Swaps in an antibody Fv against an S-Ena type endospore appendage

The target is the S-Ena type endospore appendage from Paenibacillus.

Target sequence: MSLSGEIFFDPKTGLENLTIWSSINNKELHTSITIYNDQKNTTSLLVHIFYNDGSYIFPVYPGNSRACSCQNITQIIVAPESEITNNCSGKFIMEIF

Starting Fv, numbered sequentially along each chain: VH: DVQLQESGPSLVKPSQTLSLTCSVTGDSITRYPWSWIRKFPGNRLEYMGFVLQEDAAQYNPSLKSRISITRDTSKNQYYLDLNSVTTEDTATYYCANGLPYYWGQGTLVTVSA VL: DIVLTQSPATLSVTPGNSVSLSCRASQSVEDFLHWYQQKSHESPRLLIKYATQSLSGIPSRFSGSGSGTDFTLSINSVETEDFGMYFCQQLYDSSFTFGGGTKLEIK

Predicted starting complex, target first:
Amino acid sequence: MSLSGEIFFDPKTGLENLTIWSSINNKELHTSITIYNDQKNTTSLLVHIFYNDGSYIFPVYPGNSRACSCQNITQIIVAPESEITNNCSGKFIMEIF
Amino acid sequence: DVQLQESGPSLVKPSQTLSLTCSVTGDSITRYPWSWIRKFPGNRLEYMGFVLQEDAAQYNPSLKSRISITRDTSKNQYYLDLNSVTTEDTATYYCANGLPYYWGQGTLVTVSA
Amino acid sequence: DIVLTQSPATLSVTPGNSVSLSCRASQSVEDFLHWYQQKSHESPRLLIKYATQSLSGIPSRFSGSGSGTDFTLSINSVETEDFGMYFCQQLYDSSFTFGGGTKLEIK
Repeated sequence: MSLSGEIFFDPKTGLENLTIWSSINNKELHTSITIYNDQKNTTSLLVHIFYNDGSYIFPVYPGNSRACSCQNITQIIVAPESEITNNCSGKFIMEIF
Repeated sequence: DVQLQESGPSLVKPSQTLSLTCSVTGDSITRYPWSWIRKFPGNRLEYMGFVLQEDAAQYNPSLKSRISITRDTSKNQYYLDLNSVTTEDTATYYCANGLPYYWGQGTLVTVSA
Repeated sequence: DIVLTQSPATLSVTPGNSVSLSCRASQSVEDFLHWYQQKSHESPRLLIKYATQSLSGIPSRFSGSGSGTDFTLSINSVETEDFGMYFCQQLYDSSFTFGGGTKLEIK
């Protein structure tokens, strides 16, 4: 199953972080997540991968894509790393096996 | 722009719950992780945990489920609760934005009979 | 837990000279390592993120290098305002462990 979408943070609206994925049952869930951070953005995007007993957090720098192969996740949440003064945009692609 | 201020008791008795408040100005606590860190006598730093949003918090495994970090977005505040304290929990407690990026000024909490 | 060992524990330097502070991890933390400065009676200040990334408002004399298990904070031409404690922190696992610190003091 493939899921994709836009990432968008507007500094004027006070938007919350973006929840890409949330799972009630994460048993045997195999995922691949790719995040693209638009070159024009002034901040990195922090990708939070949550597991039942931990988390893994990685930055995606402006103009770059970064991917993670993950198992048994509970949530994927994206946030700007720092204060934004302009719109912050990106894309994600999620594969579920 | 972002300012963080710790508040709460400076003295707590052993076996009680240590409860601290971080008041945030200059940004909304609905964005970014919001952390608690403590510094023990002797300059040892310990990361305690963060709250990112409802149902998304992560704690240092060493604190063995006796820690809770919560938030109240209507007050733009977030909180530390540390249960069953001992004298070894005596430290300066900092709230912080990010993992961490901006730190509050810190508040000393002494655990003593 | 991932242990971060900082060396030396104390580093004495004459202002104007350059120094390097070491942080070694007990296992690979990739580039997930931050450096902080804490002066007396002040809160810690983030100097370097993700091993090598500079931040706005931090003097360019501060730089970070390394990856995996061996990391270095370099201060080119130390100034009197640079004296204090320096800490590294790993962000690879959820314990987010700090190193024991290096005290930078005037020689």

The structures and binding effects described here may be plausible, but all are computed predictions and none has been measured.

Round 1. The swap is light D31W in CDR-L1, where the aspartate only grazes target Tyr61. The predicted effect is strongly negative. The complex can no longer be modelled with confidence, so there are no new contacts to inspect. The indole may be too bulky here, or the lost charge may matter.

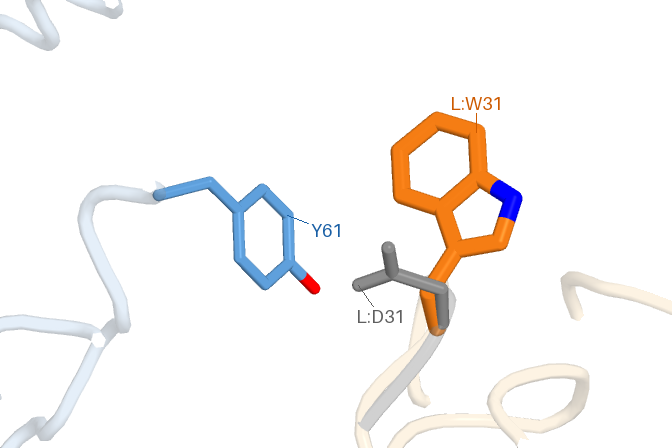
Light D31W beside target Tyr61, with the old side chain in gray, the new one in orange and the target in blue. Only one of the repeated predictions is pictured each time, with dashes for its possible hydrogen bonds; only those that persist from model to model count as bonds in the text.

Round 2. Light F32I replaces a CDR-L1 ring that lies against target Tyr56, Phe58 and Pro59. The predicted effect is neutral, and the starting design remains the baseline. Isoleucine just brushes target Pro59, which suggests that the ring's broad packing is dispensable.

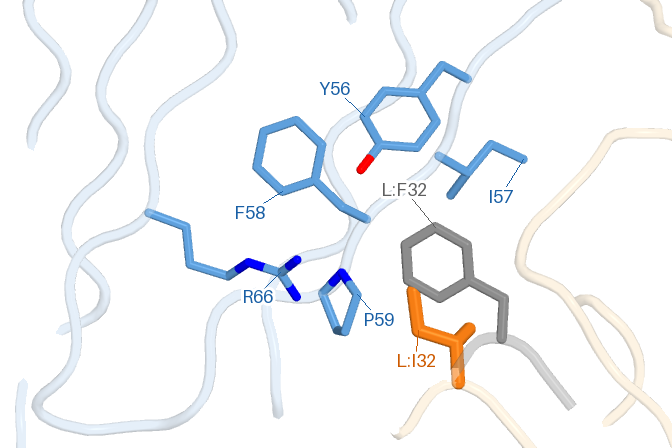
Light F32I with target Tyr56, Phe58 and Pro59.

Round 3. In CDR-L2, light Y50D exchanges a tyrosine resting on target Pro59 for aspartate. This has a large negative predicted effect. No reliable binding mode emerges, perhaps because a short carboxylate cannot cover a proline as an aromatic face does.

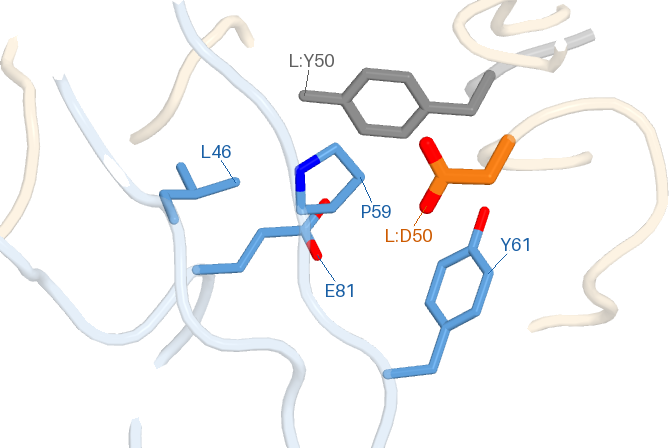
Light Y50D among target Leu46, Pro59, Tyr61 and Glu81.

Round 4. Heavy Q58S shortens a CDR-H2 glutamine that sits against target Gly54 and Ser55. The predicted effect is positive, and this design becomes the baseline. The serine hydrogen-bonds to target Ser55, while heavy Arg31 gains contact with target Pro80. A small hydroxyl side chain probably fits this close approach to the strand better than a long amide.

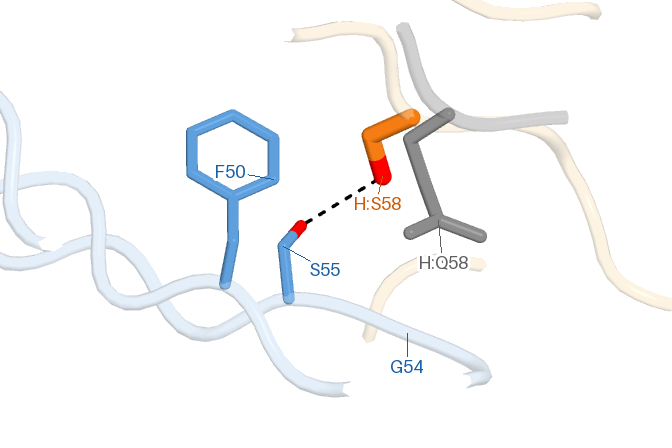
Heavy Q58S with target Phe50, Gly54 and Ser55.

Round 5. Heavy Y32F removes a hydroxyl in CDR-H1. The tyrosine touches target Pro80, Ser82 and Glu83, hydrogen-bonds to the backbone of target Ile84, and uses its own backbone to bond to target Asn17. The prediction is neutral, so the baseline stands. Phenylalanine loses the Ile84 bond, keeps the rest and adds target Glu81, so the hydroxyl seems to contribute little.

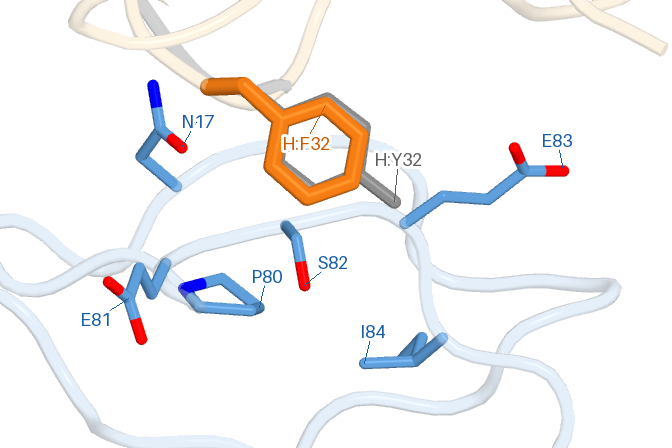
Heavy Y32F with target Asn17 and Pro80 through Ile84.

Round 6. Heavy Q53S alters a CDR-H2 glutamine that hydrogen-bonds to target Thr19 and leans on target Ile77. Here the predicted effect is negative. Serine makes no lasting contact, presumably for lack of reach. Heavy Thr30 and Arg31 also lose hydrogen bonds to the target backbone, although Thr30 gains packing against target Glu16.

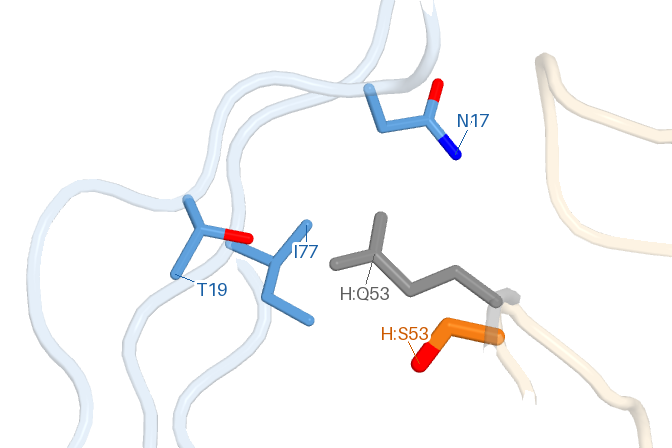
Heavy Q53S with target Asn17, Thr19 and Ile77.

Round 7. Light Y50V puts valine in place of the tyrosine, which in this baseline touches target Pro59 and Glu81. The predicted effect is sharply negative, and the Fv has no dependable placement. Hydrophobicity alone appears insufficient, since a small branched side chain lacks the ring's reach and flat surface.

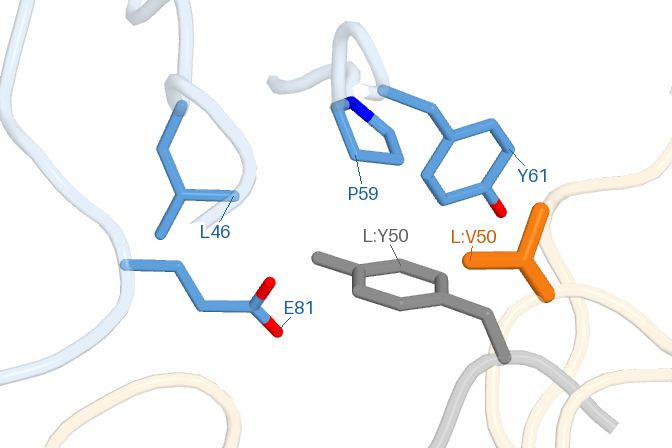
Light Y50V among target Leu46, Pro59, Tyr61 and Glu81.

Round 8. Heavy R31Q changes a CDR-H1 arginine that contacts target Phe9, Leu15 and Pro80 and hydrogen-bonds to the backbone of target Asp10 and Gly14. The swap is predicted to be neutral and is not kept. Glutamine lies against target Leu15, Glu16 and Pro80, while heavy Tyr32 loses contact with that proline. Neither the arginine's charge nor its hydrogen bonds seem essential.

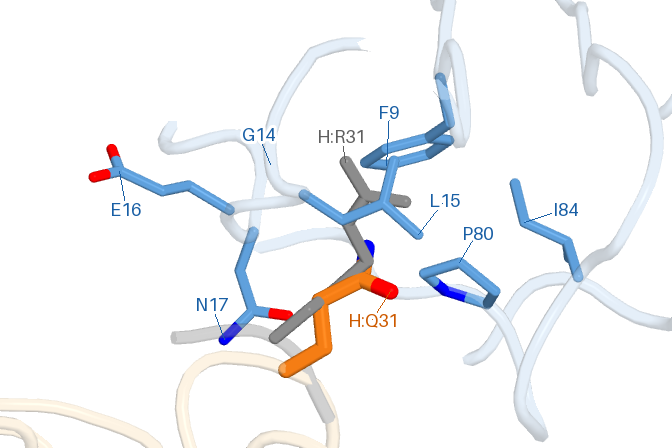
Heavy R31Q near target Phe9, Gly14, Leu15, Glu16 and Pro80.

Round 9. Light D31E and light Y50F come together. The aspartate hydrogen-bonds to target Tyr61, and the tyrosine touches target Pro59 and Glu81. Their joint predicted effect is neutral, leaving the baseline unchanged. Both new residues keep those contacts, and the glutamate adds a salt bridge to target Arg66. The cost of desolvating the charges may offset that bridge, though the pair does not separate the two swaps' contributions.

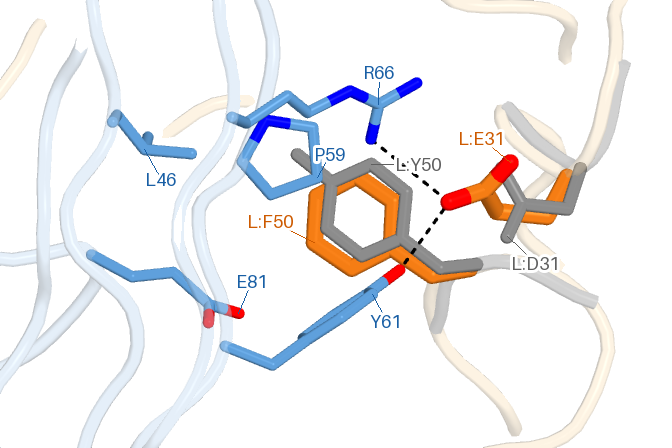
Light D31E and Y50F with target Pro59, Tyr61, Arg66 and Glu81.

Round 10. Heavy Y32I is paired with heavy Q53W. The tyrosine bonds to target Asn17 and Ile84 and touches target Pro80, Ser82 and Glu83, while the glutamine engages target Thr19 and Ile77. The predicted effect is strongly negative, with no trustworthy model of the complex. Tryptophan may crowd the glutamine's polar site, but either swap could be responsible.

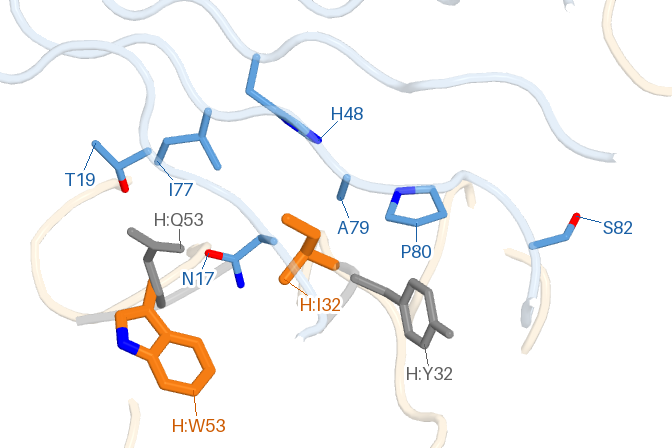
Heavy Y32I and Q53W with target Asn17, Thr19, Ile77, Pro80 and Ser82.

Round 11. Light Y50F now appears alone, at the tyrosine lying against target Pro59 and Glu81. The predicted effect is neutral, and tyrosine stays. Phenylalanine keeps target Pro59 and touches target Tyr61 in place of Glu81. Set beside aspartate and valine, this points to the ring as the useful feature.

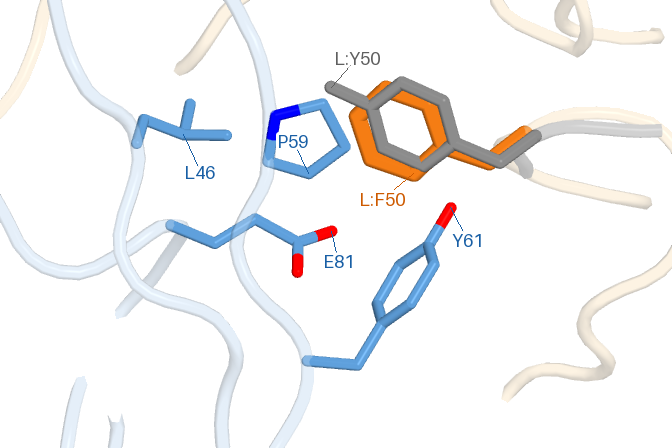
Light Y50F among target Leu46, Pro59, Tyr61 and Glu81.

Round 12. Heavy T30V trades a hydroxyl for a methyl in CDR-H1, where threonine touches target Leu15 and hydrogen-bonds to its backbone. With a neutral predicted effect, the baseline holds. Valine settles against target Glu16, and heavy Arg31 picks up a bond to the backbone of target Leu15, which may compensate.

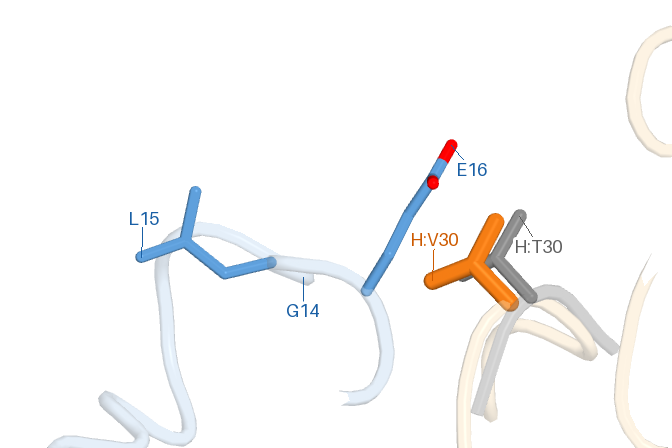
Heavy T30V beside target Gly14, Leu15 and Glu16.

Round 13. Light Y50D returns, now on the baseline carrying heavy Ser58, where the tyrosine contacts target Pro59 and Glu81. The predicted effect is negative. This time there is a model to read: aspartate touches target Tyr61 but sits close to the like charge of target Glu81. Heavy Leu99 loses target Ile57 and light Phe32 loses target Phe58, though light Asp31 gains packing against target Tyr61. Repulsion probably adds to the cost of removing the ring.

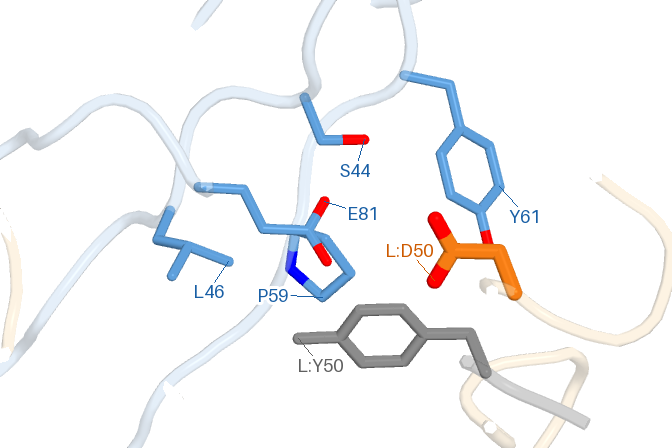
Light Y50D with target Ser44, Leu46, Pro59, Tyr61 and Glu81.

Round 14. Heavy Q53N takes one methylene from the glutamine that bonds to target Thr19 and rests on target Ile77. A large negative effect is predicted. Asparagine only skims target Asn17 and Ile77. As with serine, heavy Thr30 and Arg31 lose their bonds to the target backbone, although heavy Tyr32 gains contacts with target Glu81 and Glu83. Length seems to matter, but the contacts do not explain why asparagine fares worse than serine.

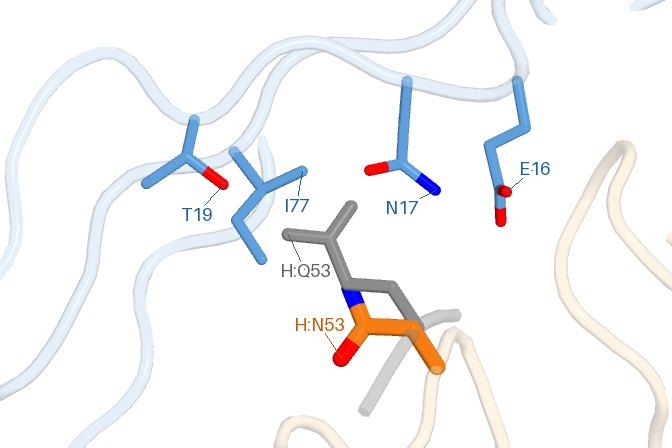
Heavy Q53N with target Glu16, Asn17, Thr19 and Ile77.

Round 15. Heavy Y32G comes with light L55M in CDR-L2. The tyrosine lies along target Pro80, Ser82 and Glu83 and bonds to target Asn17 and Ile84, whereas the leucine has no persistent target contact. The predicted effect is positive, and both swaps enter the baseline. Glycine keeps just the backbone bond to target Asn17, and methionine remains off the interface. Heavy Pro33 now meets target His48, while heavy Arg31, heavy Tyr101 and light Asp31 lose contacts with target Asp10, Ser82 and Tyr61, respectively. Glycine may let CDR-H1 settle differently, but neither swap can be credited alone.

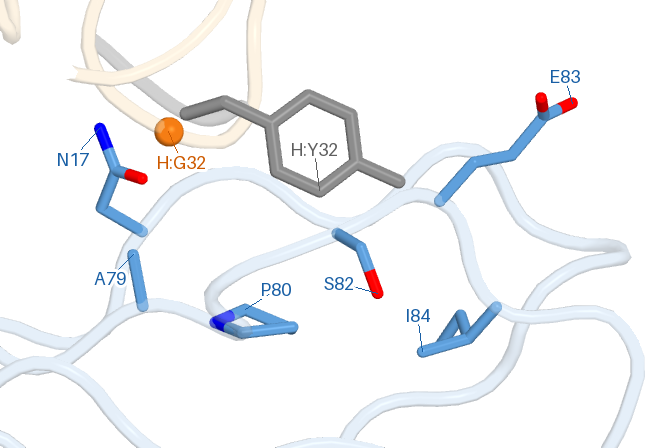
Heavy Y32G with target Asn17, Pro80, Ser82, Glu83 and Ile84.

Round 16. Light S94T adds a methyl to a CDR-L3 serine in faint contact with target Ser55. The effect is predicted to be neutral, and serine is retained. Threonine sits more fully against target Ser55, but heavy Thr30 loses a backbone bond to target Asn17, so the changes may cancel.

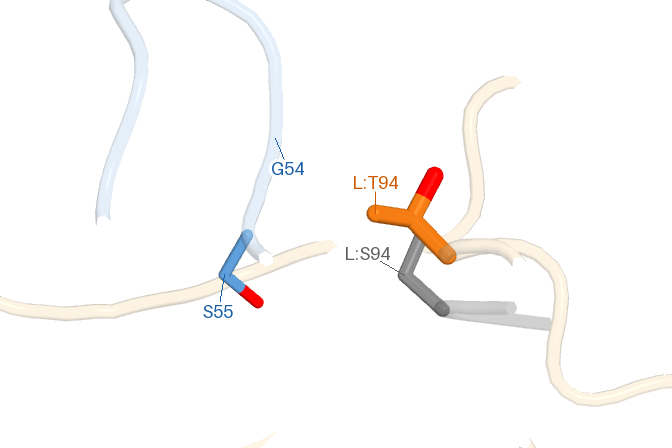
Light S94T beside target Gly54 and Ser55.

Round 17. Light F32L replaces the phenylalanine that now touches target Tyr56, Phe58, Pro59 and Arg66. The predicted effect is positive, making this the new baseline. Leucine keeps only target Tyr56, but light Glu30 gains a hydrogen bond to that tyrosine, light Tyr92 packs against it, and light Asp31 forms a salt bridge with target Arg66. Heavy Pro33 loses target His48, and light Gln53 loses its bond to target Tyr61. Removing the ring may let neighbouring residues close in. Isoleucine was neutral on the starting design, so side-chain shape or the intervening swaps probably matter too.

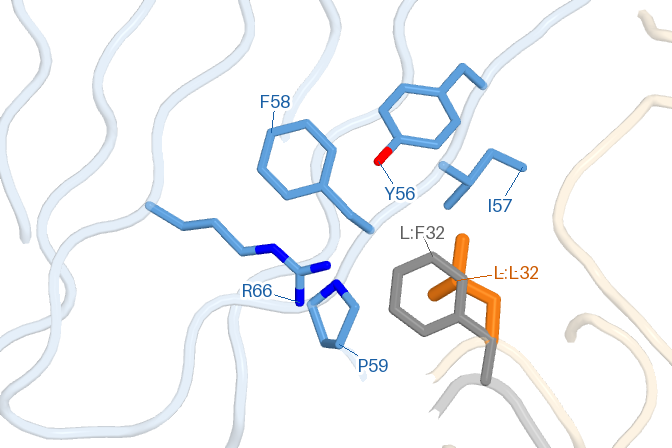
Light F32L with target Tyr56, Phe58, Pro59 and Arg66.

Round 18. Heavy L52I moves the branch point of a CDR-H2 leucine that nestles among target Asn17, His48, Phe50 and Ile77 and makes a backbone hydrogen bond to that asparagine. The predicted effect is negative, so leucine stays. Isoleucine touches the same residues, but the backbone bond disappears, as does the bond from heavy Gln53 to target Asn17. Branching next to the main chain probably shifts the loop out of hydrogen-bonding position.

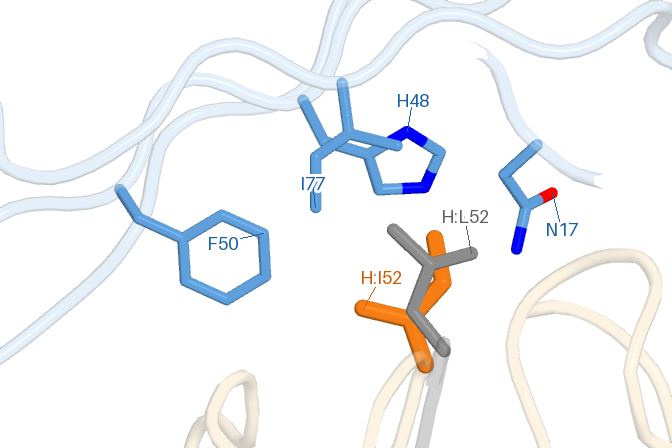
Heavy L52I among target Asn17, His48, Phe50 and Ile77.

The best design is the baseline from round 17, which carries heavy Y32G and Q58S with light F32L and L55M. Relative to the start, the predicted effect is strongly positive, and the interface is modelled with confidence.

Final Fv: VH: DVQLQESGPSLVKPSQTLSLTCSVTGDSITRGPWSWIRKFPGNRLEYMGFVLQEDAASYNPSLKSRISITRDTSKNQYYLDLNSVTTEDTATYYCANGLPYYWGQGTLVTVSA VL: DIVLTQSPATLSVTPGNSVSLSCRASQSVEDLLHWYQQKSHESPRLLIKYATQSMSGIPSRFSGSGSGTDFTLSINSVETEDFGMYFCQQLYDSSFTFGGGTKLEIK

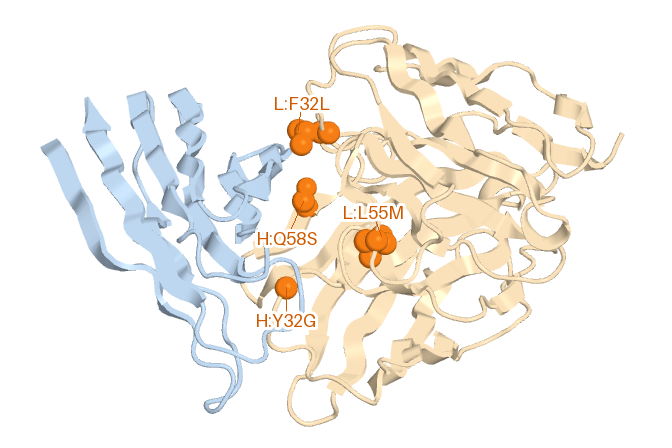
The whole final complex, with the target in pale blue, the Fv in pale orange and the side chains that differ from the start as orange spheres.

Against this target, the predictions favor a hydrophobic centre bordered by well-placed hydrogen bonds. Heavy Phe50, Leu52, Ala56 and Leu99 cover target His48, Phe50, Ile57 and Ile77, although only Leu52 among them is tested, and it is preferred to isoleucine. Heavy position 53 favors glutamine, apparently for its reach to target Asn17 and Thr19, and heavy position 58 favors a small serine that bonds to target Ser55. Heavy position 32 holds target Asn17 through its backbone and can be glycine, at least alongside light Met55.

On the light chain, the predictions favor an aromatic ring at position 50 over target Pro59 and leucine at position 32 against target Tyr56. Acidic light residues 30 and 31 pair with target Arg66, while the untested light Lys49 and heavy Tyr101 hold target Glu81. The swaps to avoid are those that shorten heavy Gln53, put isoleucine at heavy position 52, place tryptophan at light position 31, or replace the ring at light position 50 with a small aliphatic or acidic side chain. More contact at a single residue need not improve predicted binding, and a smaller side chain can be favored when its neighbours gain a better fit.